# Fitting a helical minibinder to a STAS/SEC14 domain protein

This site asks a binder to satisfy two kinds of chemistry at once. Its loops present a tryptophan, a leucine and a phenylalanine, which offer nonpolar surface to cover. Close by lie glutamates, an arginine and backbone polar groups, which need suitable partners if they are shielded from water. The target is a STAS/SEC14 domain-containing protein from Hymenobacteraceae, possibly just one domain of it, and the binder is a 91-residue helical minibinder. All structures and binding effects described here are computed, and none has been measured.

Target sequence: MVILKNWLITISYEPADDIMFAKLPNVEEFGARELKHALEVVSENVVSYVVKNLLLDSSDVSVVKMEDRVYHATVKDFILKLTSTQLERLARLNNSIQNLESRAVSTVTEIFHQENSKIQFRAFNDKEAAMDWLRTPKFTDPL

Starting binder sequence: SPEEEEEDRKRLELVEKYLRQLRRNPEKAEKLVQKIMQKLGILVEGNPELEAQYADVSRKMKRYLANENNVEAMYRILKPFIEKVREALSQ

The two are predicted to dock like this:
């Protein structure tokens, strides 16, 4: 079910799988503020729908022209917000240009490690592989 | 701040570039209009008059893209609005 669609982002939710899908904007040129806005909208919806599994479609995202410090800060803010939610798994669909993805995946992975987050993160080139991973049954610990 | 003003100036330059490309590349209308509208959305933040006009422009762009890609009609709506945004940023 599509729950939000505007010029910046599309968000849908699959209740049967408890998977939220978000398609991030094309940020090829001077897009740091657009990316920040999109990620803020995603995190707000993760909170509102109490989402456990998130699929971020970054296939149109190119951050080659974005300064490393700006990109790192933007992604860090997002991951810190997610760490405060009930999110358990984050799957990222990579940009089709593989050489440009190493910074994105390395940055996300580094931040999750630095924050000692319980969120499991994996990057994928194939949407169905990402969906299969997010559908994998989990064992819930009693608290 | 001087950095925010410089970013907005560069953002507007990209919008104007995409607008020129729209008439030259009608087959890319959906992608180009999306890029224009994404950046205009940032530029109009905090200006209630421009935000209201942006909403009207947005409805029209969605209608044109959903039914017929009438590039000339979209250009005639986008160009005056982009010029109004430019004037607002020059203050």
């Amino acid at each position: 079910m599509v729950i939000l669609k505007n010029w910046l982002i599309t968000i849908s939710y699959e209740p049967a799988d408890d998977i939220m899908f978000a398609k991030l904007p094309n940020v090829e040129e001077f897009g740091a503020r657009e990316l920040k806005h999109a990620l803020e909208v995603v995190s707000e919806n993760v909170v509102s729908y109490v989402v456990k599994n998130l699929l971020l479609d970054s296939s149109d995202v190119s951050v080659v022209k974005m300064e490393d410090r700006v990109y790192h800060a933007t992604v860090k803010d997002f991951i810190l917000k997610l760490t405060s939610t009930q999110l358990e798994r984050l799957a990222r669909l990579n940009n089709s240009i593989q050489n440009l993805e190493s910074r994105a995946v390395s940055t996300v992975t580094e931040i999750f490690h630095q924050e000692n987050s319980k969120i499991q993160f994996r990057a994928f080139n194939d949407k169905e592989a990402a969906m299969d991973w997010l559908r994998t049954p989990k064992f819930t610990d009693p608290l | 701040s001087p950095e925010e003003e410089e970013e907005d100036r560069k953002r507007l330059e990209l919008v104007e570039k995409y607008l020129r490309q729209l008439r030259r590349n009608p087959e890319k209308a959906e992608k180009l209009v999306q890029k224009i509208m994404q950046k205009l959305g940032i530029l109009v933040e905090g200006n209630p008059e421009l935000e209201a006009q942006y909403a009207d422009v947005s409805r029209k762009m969605k209608r044109y893209l959903a039914n017929e890609n009438n590039v000339e009609a979209m250009y005639r709506i986008l160009k005056p609005f982009i010029e109004k945004v430019r004037e607002a940023l020059s203050q």

In the starting model, binder helix 1 runs past the target's E29, F30 and R33. Helix 2 reaches from the target's W7 across to E34 and H37, and helix 3 also lies against W7. Each round makes a mutation in the parent sequence, meaning the best binder so far.

## Round 1: Q34E

Q34E leaves predicted binding about where it was. The binder's Q34, on helix 2, rests against the target's W7, whereas the similarly sized but charged glutamate only grazes the ring. That contact seems to contribute little, and the parent sequence stays.

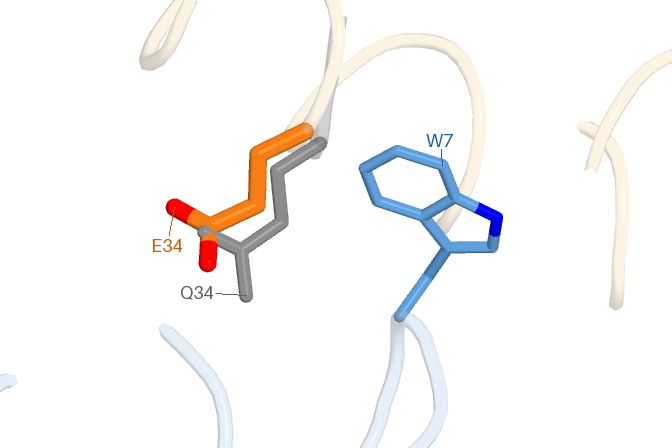
Q34E beside the target's W7, with the old side chain in gray, the new one in orange and target residues in blue. Throughout, dashed lines are the polar contacts of just the one model drawn; the discussion ignores those that don't recur across predictions.

## Round 2: L14K

With L14K, the modelled interaction gets weaker. Lysine lies against the target's E29 as leucine did, but forms no salt bridge. Elsewhere on helix 1, the binder's K17 loses its salt bridge to E29, and E7 and R11 stop packing against the target's F30, although R11 gains a hydrogen bond to its backbone. Another positive charge on this lysine- and arginine-rich face may unsettle its neighbors. Leucine stays.

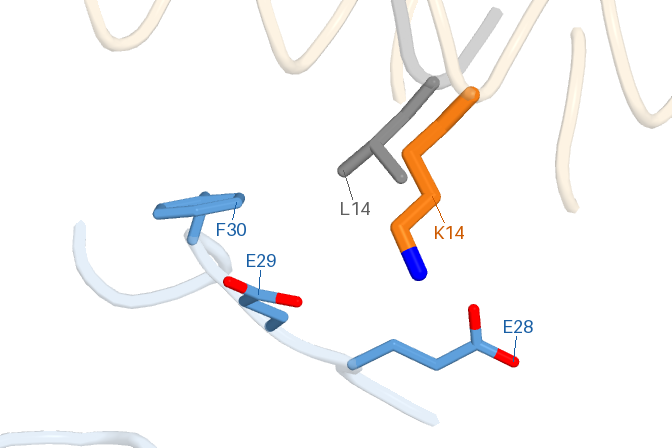
L14K with the target's E28, E29 and F30.

## Round 3: E7D

E7D makes a better predicted binder and enters the parent sequence. Aspartate keeps the charge, is one methylene shorter and still sits against the target's F30. Farther along helix 1, the binder's Y18 now packs against the target's E29 as well as hydrogen bonding to it. The shorter side chain may let the helix settle more closely, though the contacts only hint at this.

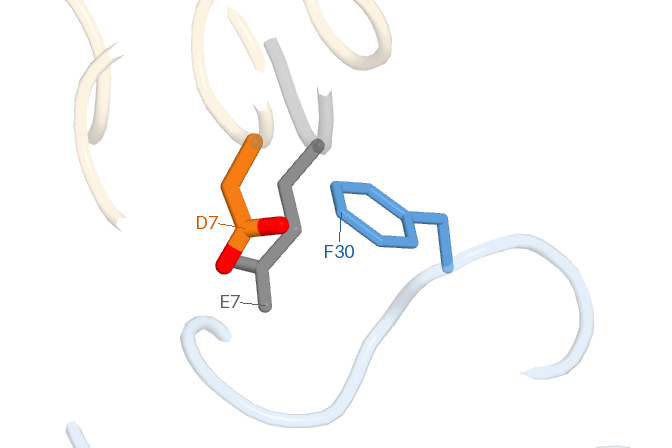
E7D next to the target's F30.

## Round 4: G41M

G41M comes out ahead in the prediction and is carried forward. Glycine at this helix 2 position has no lasting contact with the target, while methionine reaches the target's N6 and L8. The binder's R11 also gains a salt bridge to the target's E34. A flexible nonpolar side chain plausibly fills unused space beside L8, and replacing glycine may also steady the helix.

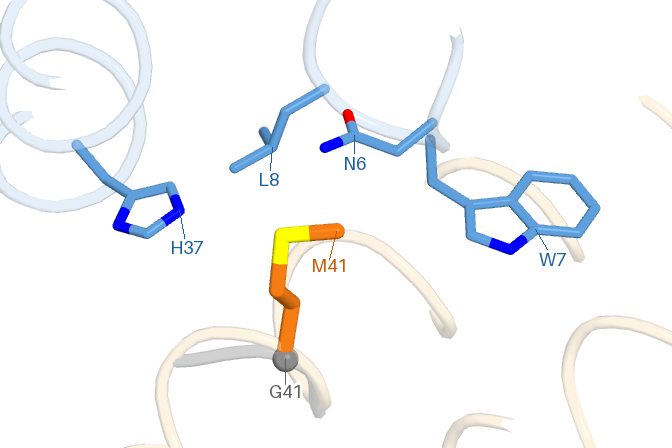
G41M with the target's N6, W7, L8 and H37.

## Round 5: Q34R

Q34R is predicted to be harmless but no help, so glutamine remains. Arginine lies against the target's W7 just as glutamine does. With acidic, neutral and basic side chains all faring alike, charge appears to matter little at this binder position.

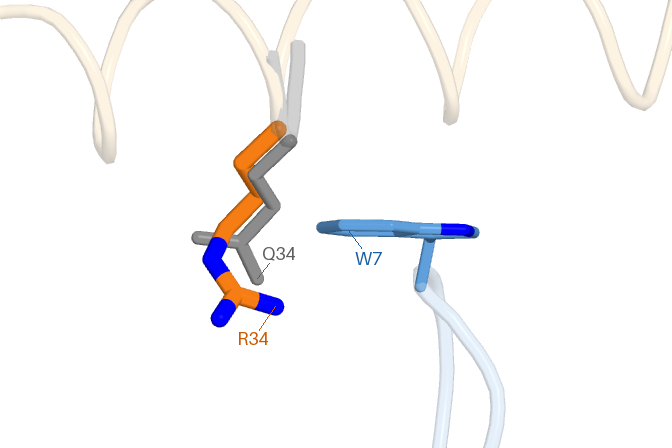
Q34R beside the target's W7.

## Round 6: D7P

D7P gives a poorer predicted binder and is dropped. The aspartate's contact with the target's F30 disappears, and so does the salt bridge from the binder's K17 to the target's E29. Proline lacks the amide hydrogen used in helical hydrogen bonding, so it may distort helix 1 in addition to giving up the contact.

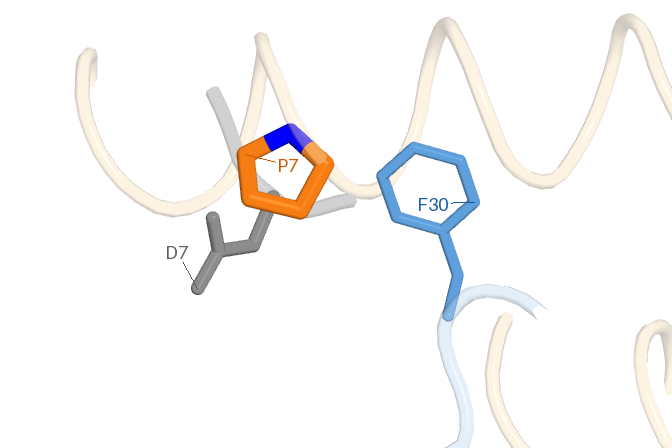
D7P near the target's F30.

## Round 7: K62L

The prediction hardly moves with K62L. On helix 3, both lysine and leucine pack against the target's W7. The methylenes of lysine probably supply all the nonpolar surface the ring can use here, and the parent sequence keeps it.

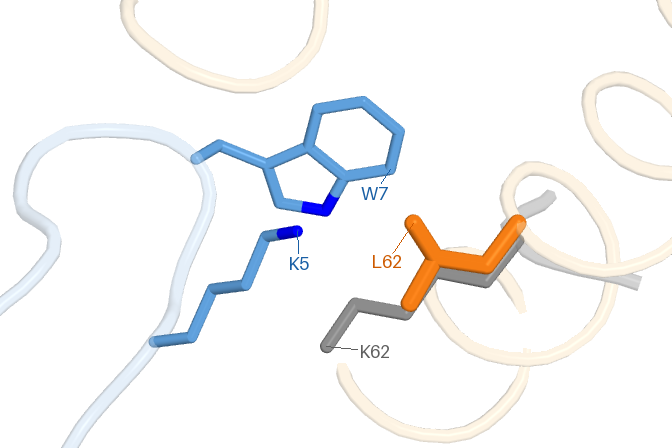
K62L with the target's K5 and W7.

## Round 8: K62E

K62E comes out level in the prediction and is not adopted. Glutamate takes over the lysine's contact with the target's W7, and no salt bridge to the target's K5 appears. The ring seems to meet the stem of this side chain, with little regard for the charge at its tip.

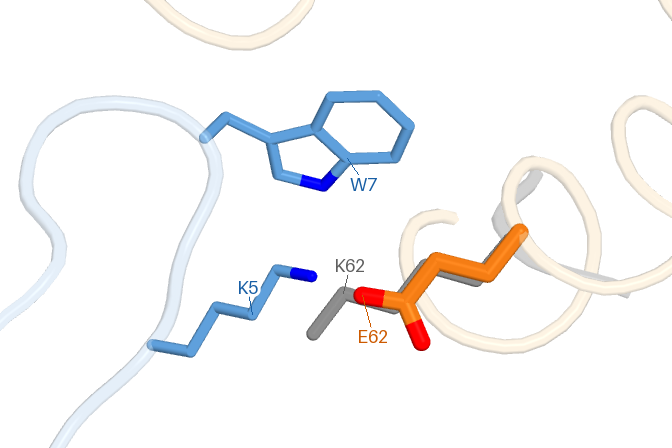
K62E with the target's K5 and W7.

## Round 9: M37S

M37S is predicted to be harmful, so methionine stays on helix 2. Serine still touches the target's W7, and the binder's K39 adds packing against the target's E34. A small hydroxyl side chain cannot cover an indole as methionine can, however, so the likely cost is lost nonpolar burial.

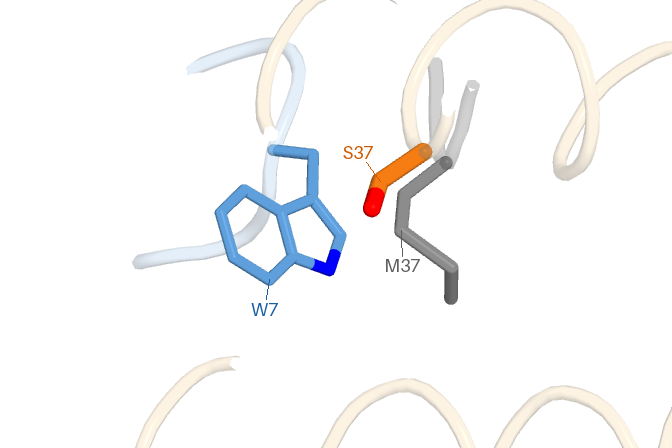
M37S against the target's W7.

## Round 10: R11Y

The modelled interaction gets stronger with R11Y, which joins D7 and M41 in the parent sequence. The binder's arginine packs against the target's F30 and forms a salt bridge with E34, but sits close to the like-charged R33. Tyrosine packs against all of these target residues and hydrogen bonds to E34 and the F30 backbone. It probably suits this mixed patch by offering a broad ring and a polar group without the repulsion.

Other contacts shift too. The binder's D7 now meets the target's R33, and the binder's Q38 trades its hydrogen bond to the target's W7 backbone for bonds to E34 and the N26 backbone. The binder's L14 and K17 lose their hold on the target's E29.

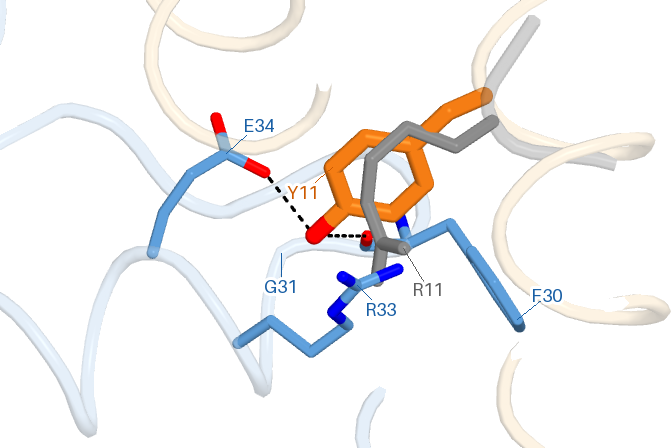
R11Y among the target's F30, G31, R33 and E34.

## Round 11: K39N

K39N falls far behind in the prediction and is discarded. From helix 2, the lysine hydrogen bonds to the backbone of the target's E29 and F30 and forms a salt bridge with E34. Asparagine, shorter and neutral, merely brushes E34. The binder's Y18 also lets go of the target's E29, and Q38 loses its hydrogen bond to the target's E34. The lysine's ammonium group appears to anchor this whole region.

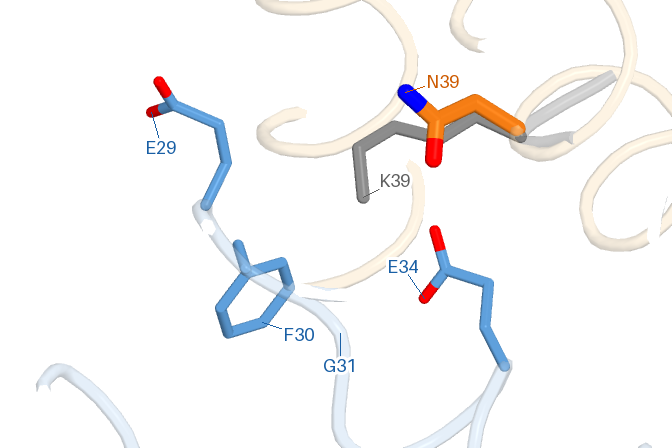
K39N with the target's E29, F30, G31 and E34.

## Round 12: S58G

S58G has little effect on predicted binding, and serine is retained. The serine on helix 3 hydrogen bonds to the target's W7, while glycine scarcely reaches it. That bond seems dispensable, perhaps because water can serve as an equally good partner.

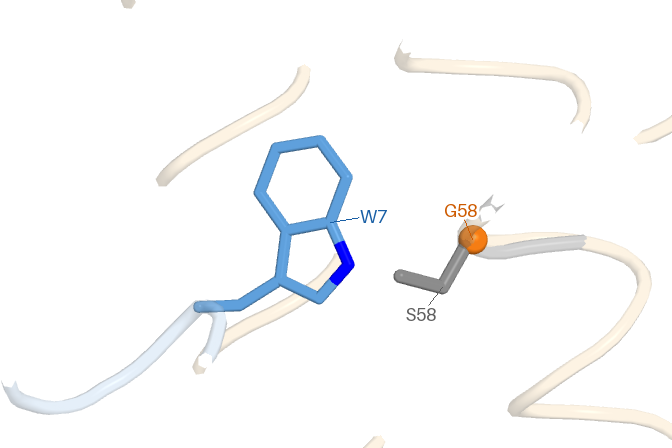
S58G beside the target's W7.

## Round 13: K62E

Made now in the parent sequence containing Y11, K62E is again neutral in the prediction. Glutamate and lysine both rest against the target's W7, so the change on helix 1 has evidently not made this position sensitive to charge. Lysine stays.

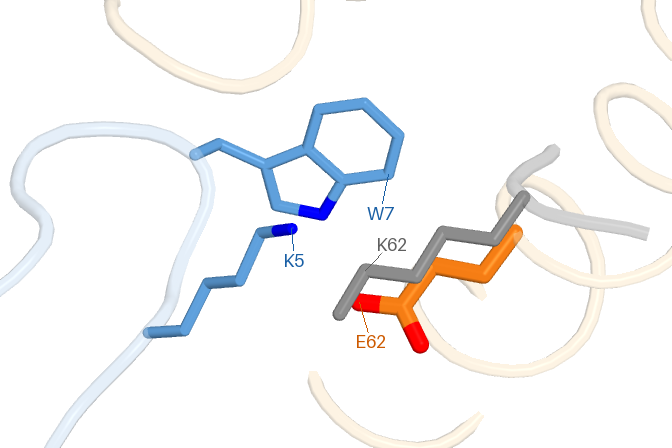
K62E alongside the target's K5 and W7.

## Round 14: M41L

M41L is neither a better nor a poorer predicted binder, and methionine is kept. Leucine preserves the packing against the target's N6 and L8, and the binder's Q38 adds packing against the target's E34. This suggests that the position needs nonpolar bulk, with some freedom in its shape.

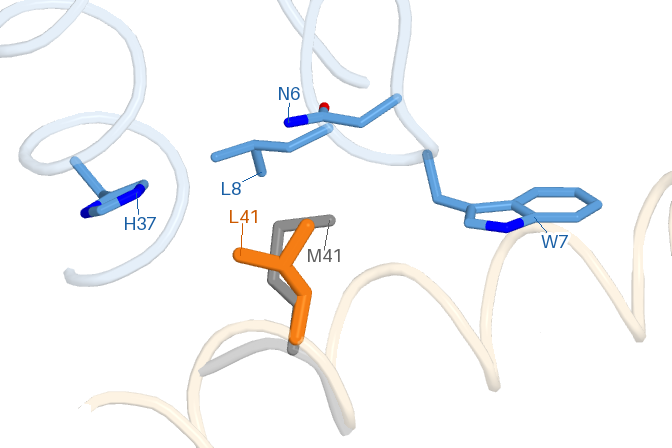
M41L with the target's N6, W7, L8 and H37.

## Round 15: K39E

With K39E, the modelled interaction gets much weaker, so lysine remains. Glutamate loses the hydrogen bonds to the target's E29 and F30 backbone and puts a negative charge against E34, where the salt bridge was. The binder's Y11 loses its hydrogen bond to the target's E34, and D7 leaves the target's F30 and R33. New contacts from the binder's L14 and Q38 do not compensate. Since neutral asparagine is also very costly, losing the lysine's interactions probably explains much of the damage even without repulsion.

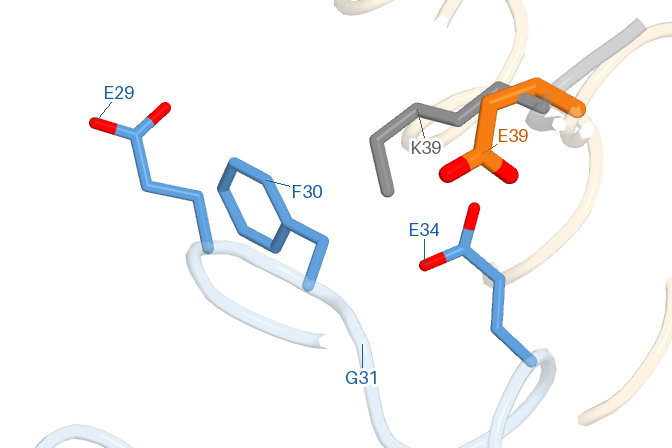
K39E with the target's E29, F30, G31 and E34.

## Round 16: Y18N

Y18N is predicted to be harmless, though with no gain to carry forward. Asparagine on helix 1 keeps the tyrosine's hydrogen bond to the target's E29 but loses its packing, while the binder's K35 and K39 now pack against that glutamate. The aromatic ring appears optional. Both side chains make the hydrogen bond, so its value remains untested.

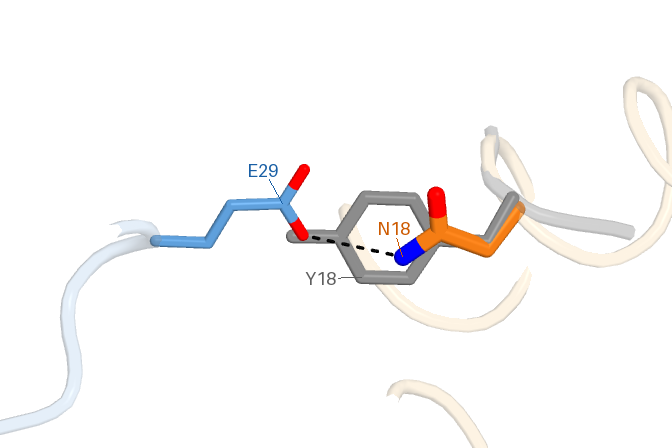
Y18N next to the target's E29.

## Round 17: L14I

Predicted binding is essentially unchanged by L14I, and leucine stays. In this parent sequence the leucine only skims the target's E29 and F30, whereas isoleucine packs against F30. The binder's K17 regains its salt bridge to the target's E29, and Q38 packs against the target's E34. These extra contacts bring no clear benefit, and either nonpolar isomer seems to serve.

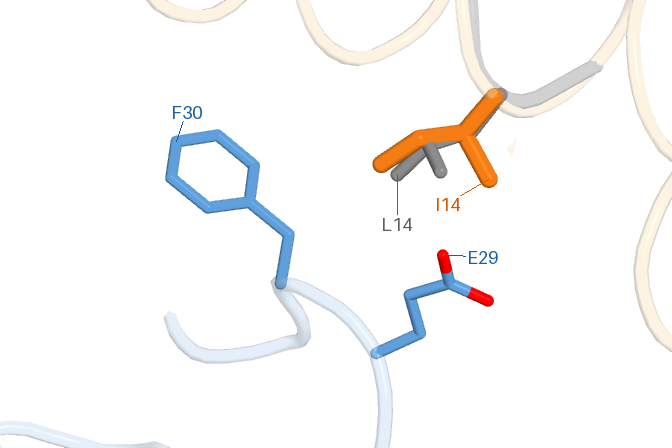
L14I with the target's E29 and F30.

## The resulting design

The best design overall carries E7D+R11Y+G41M. It is a far better predicted binder than the starting sequence, and its interface is modelled with confidence.

Final binder sequence: SPEEEEDDRKYLELVEKYLRQLRRNPEKAEKLVQKIMQKLMILVEGNPELEAQYADVSRKMKRYLANENNVEAMYRILKPFIEKVREALSQ

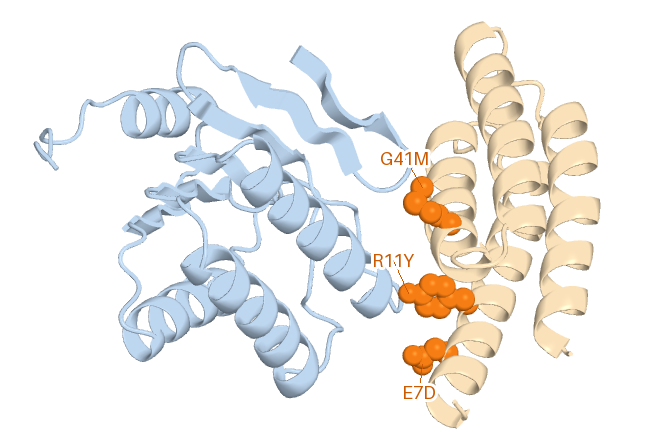
The whole final complex, with the target in pale blue, the binder in pale orange and the side chains that differ from the start as orange spheres.

## What this target wants from a binder

Around the target's E29 to E34 stretch, the predictions favor a long, positive side chain at binder position 39, where lysine reaches both the loop backbone and E34. At binder position 11 they prefer tyrosine to arginine, apparently because it can pack and hydrogen bond without placing a positive charge near the target's R33. At binder position 7, beside the target's F30, aspartate does best of the residues tried.

Around the target's N6, W7 and L8, the predictions favor nonpolar bulk, with methionine at binder position 37 and methionine or leucine at 41. Binder positions 34, 58 and 62 tolerate the changes tried, as does 18 beside the target's E29. The binder's D8, K10, V33, Q38, I42, Y54, M61 and L65 also contact the target, but their preferences are untested.

The predictions argue most strongly against asparagine or glutamate at binder position 39. They also disfavor shrinking 37 to serine, leaving glycine at 41, putting proline at 7, and placing lysine at 14, where leucine or isoleucine fares better.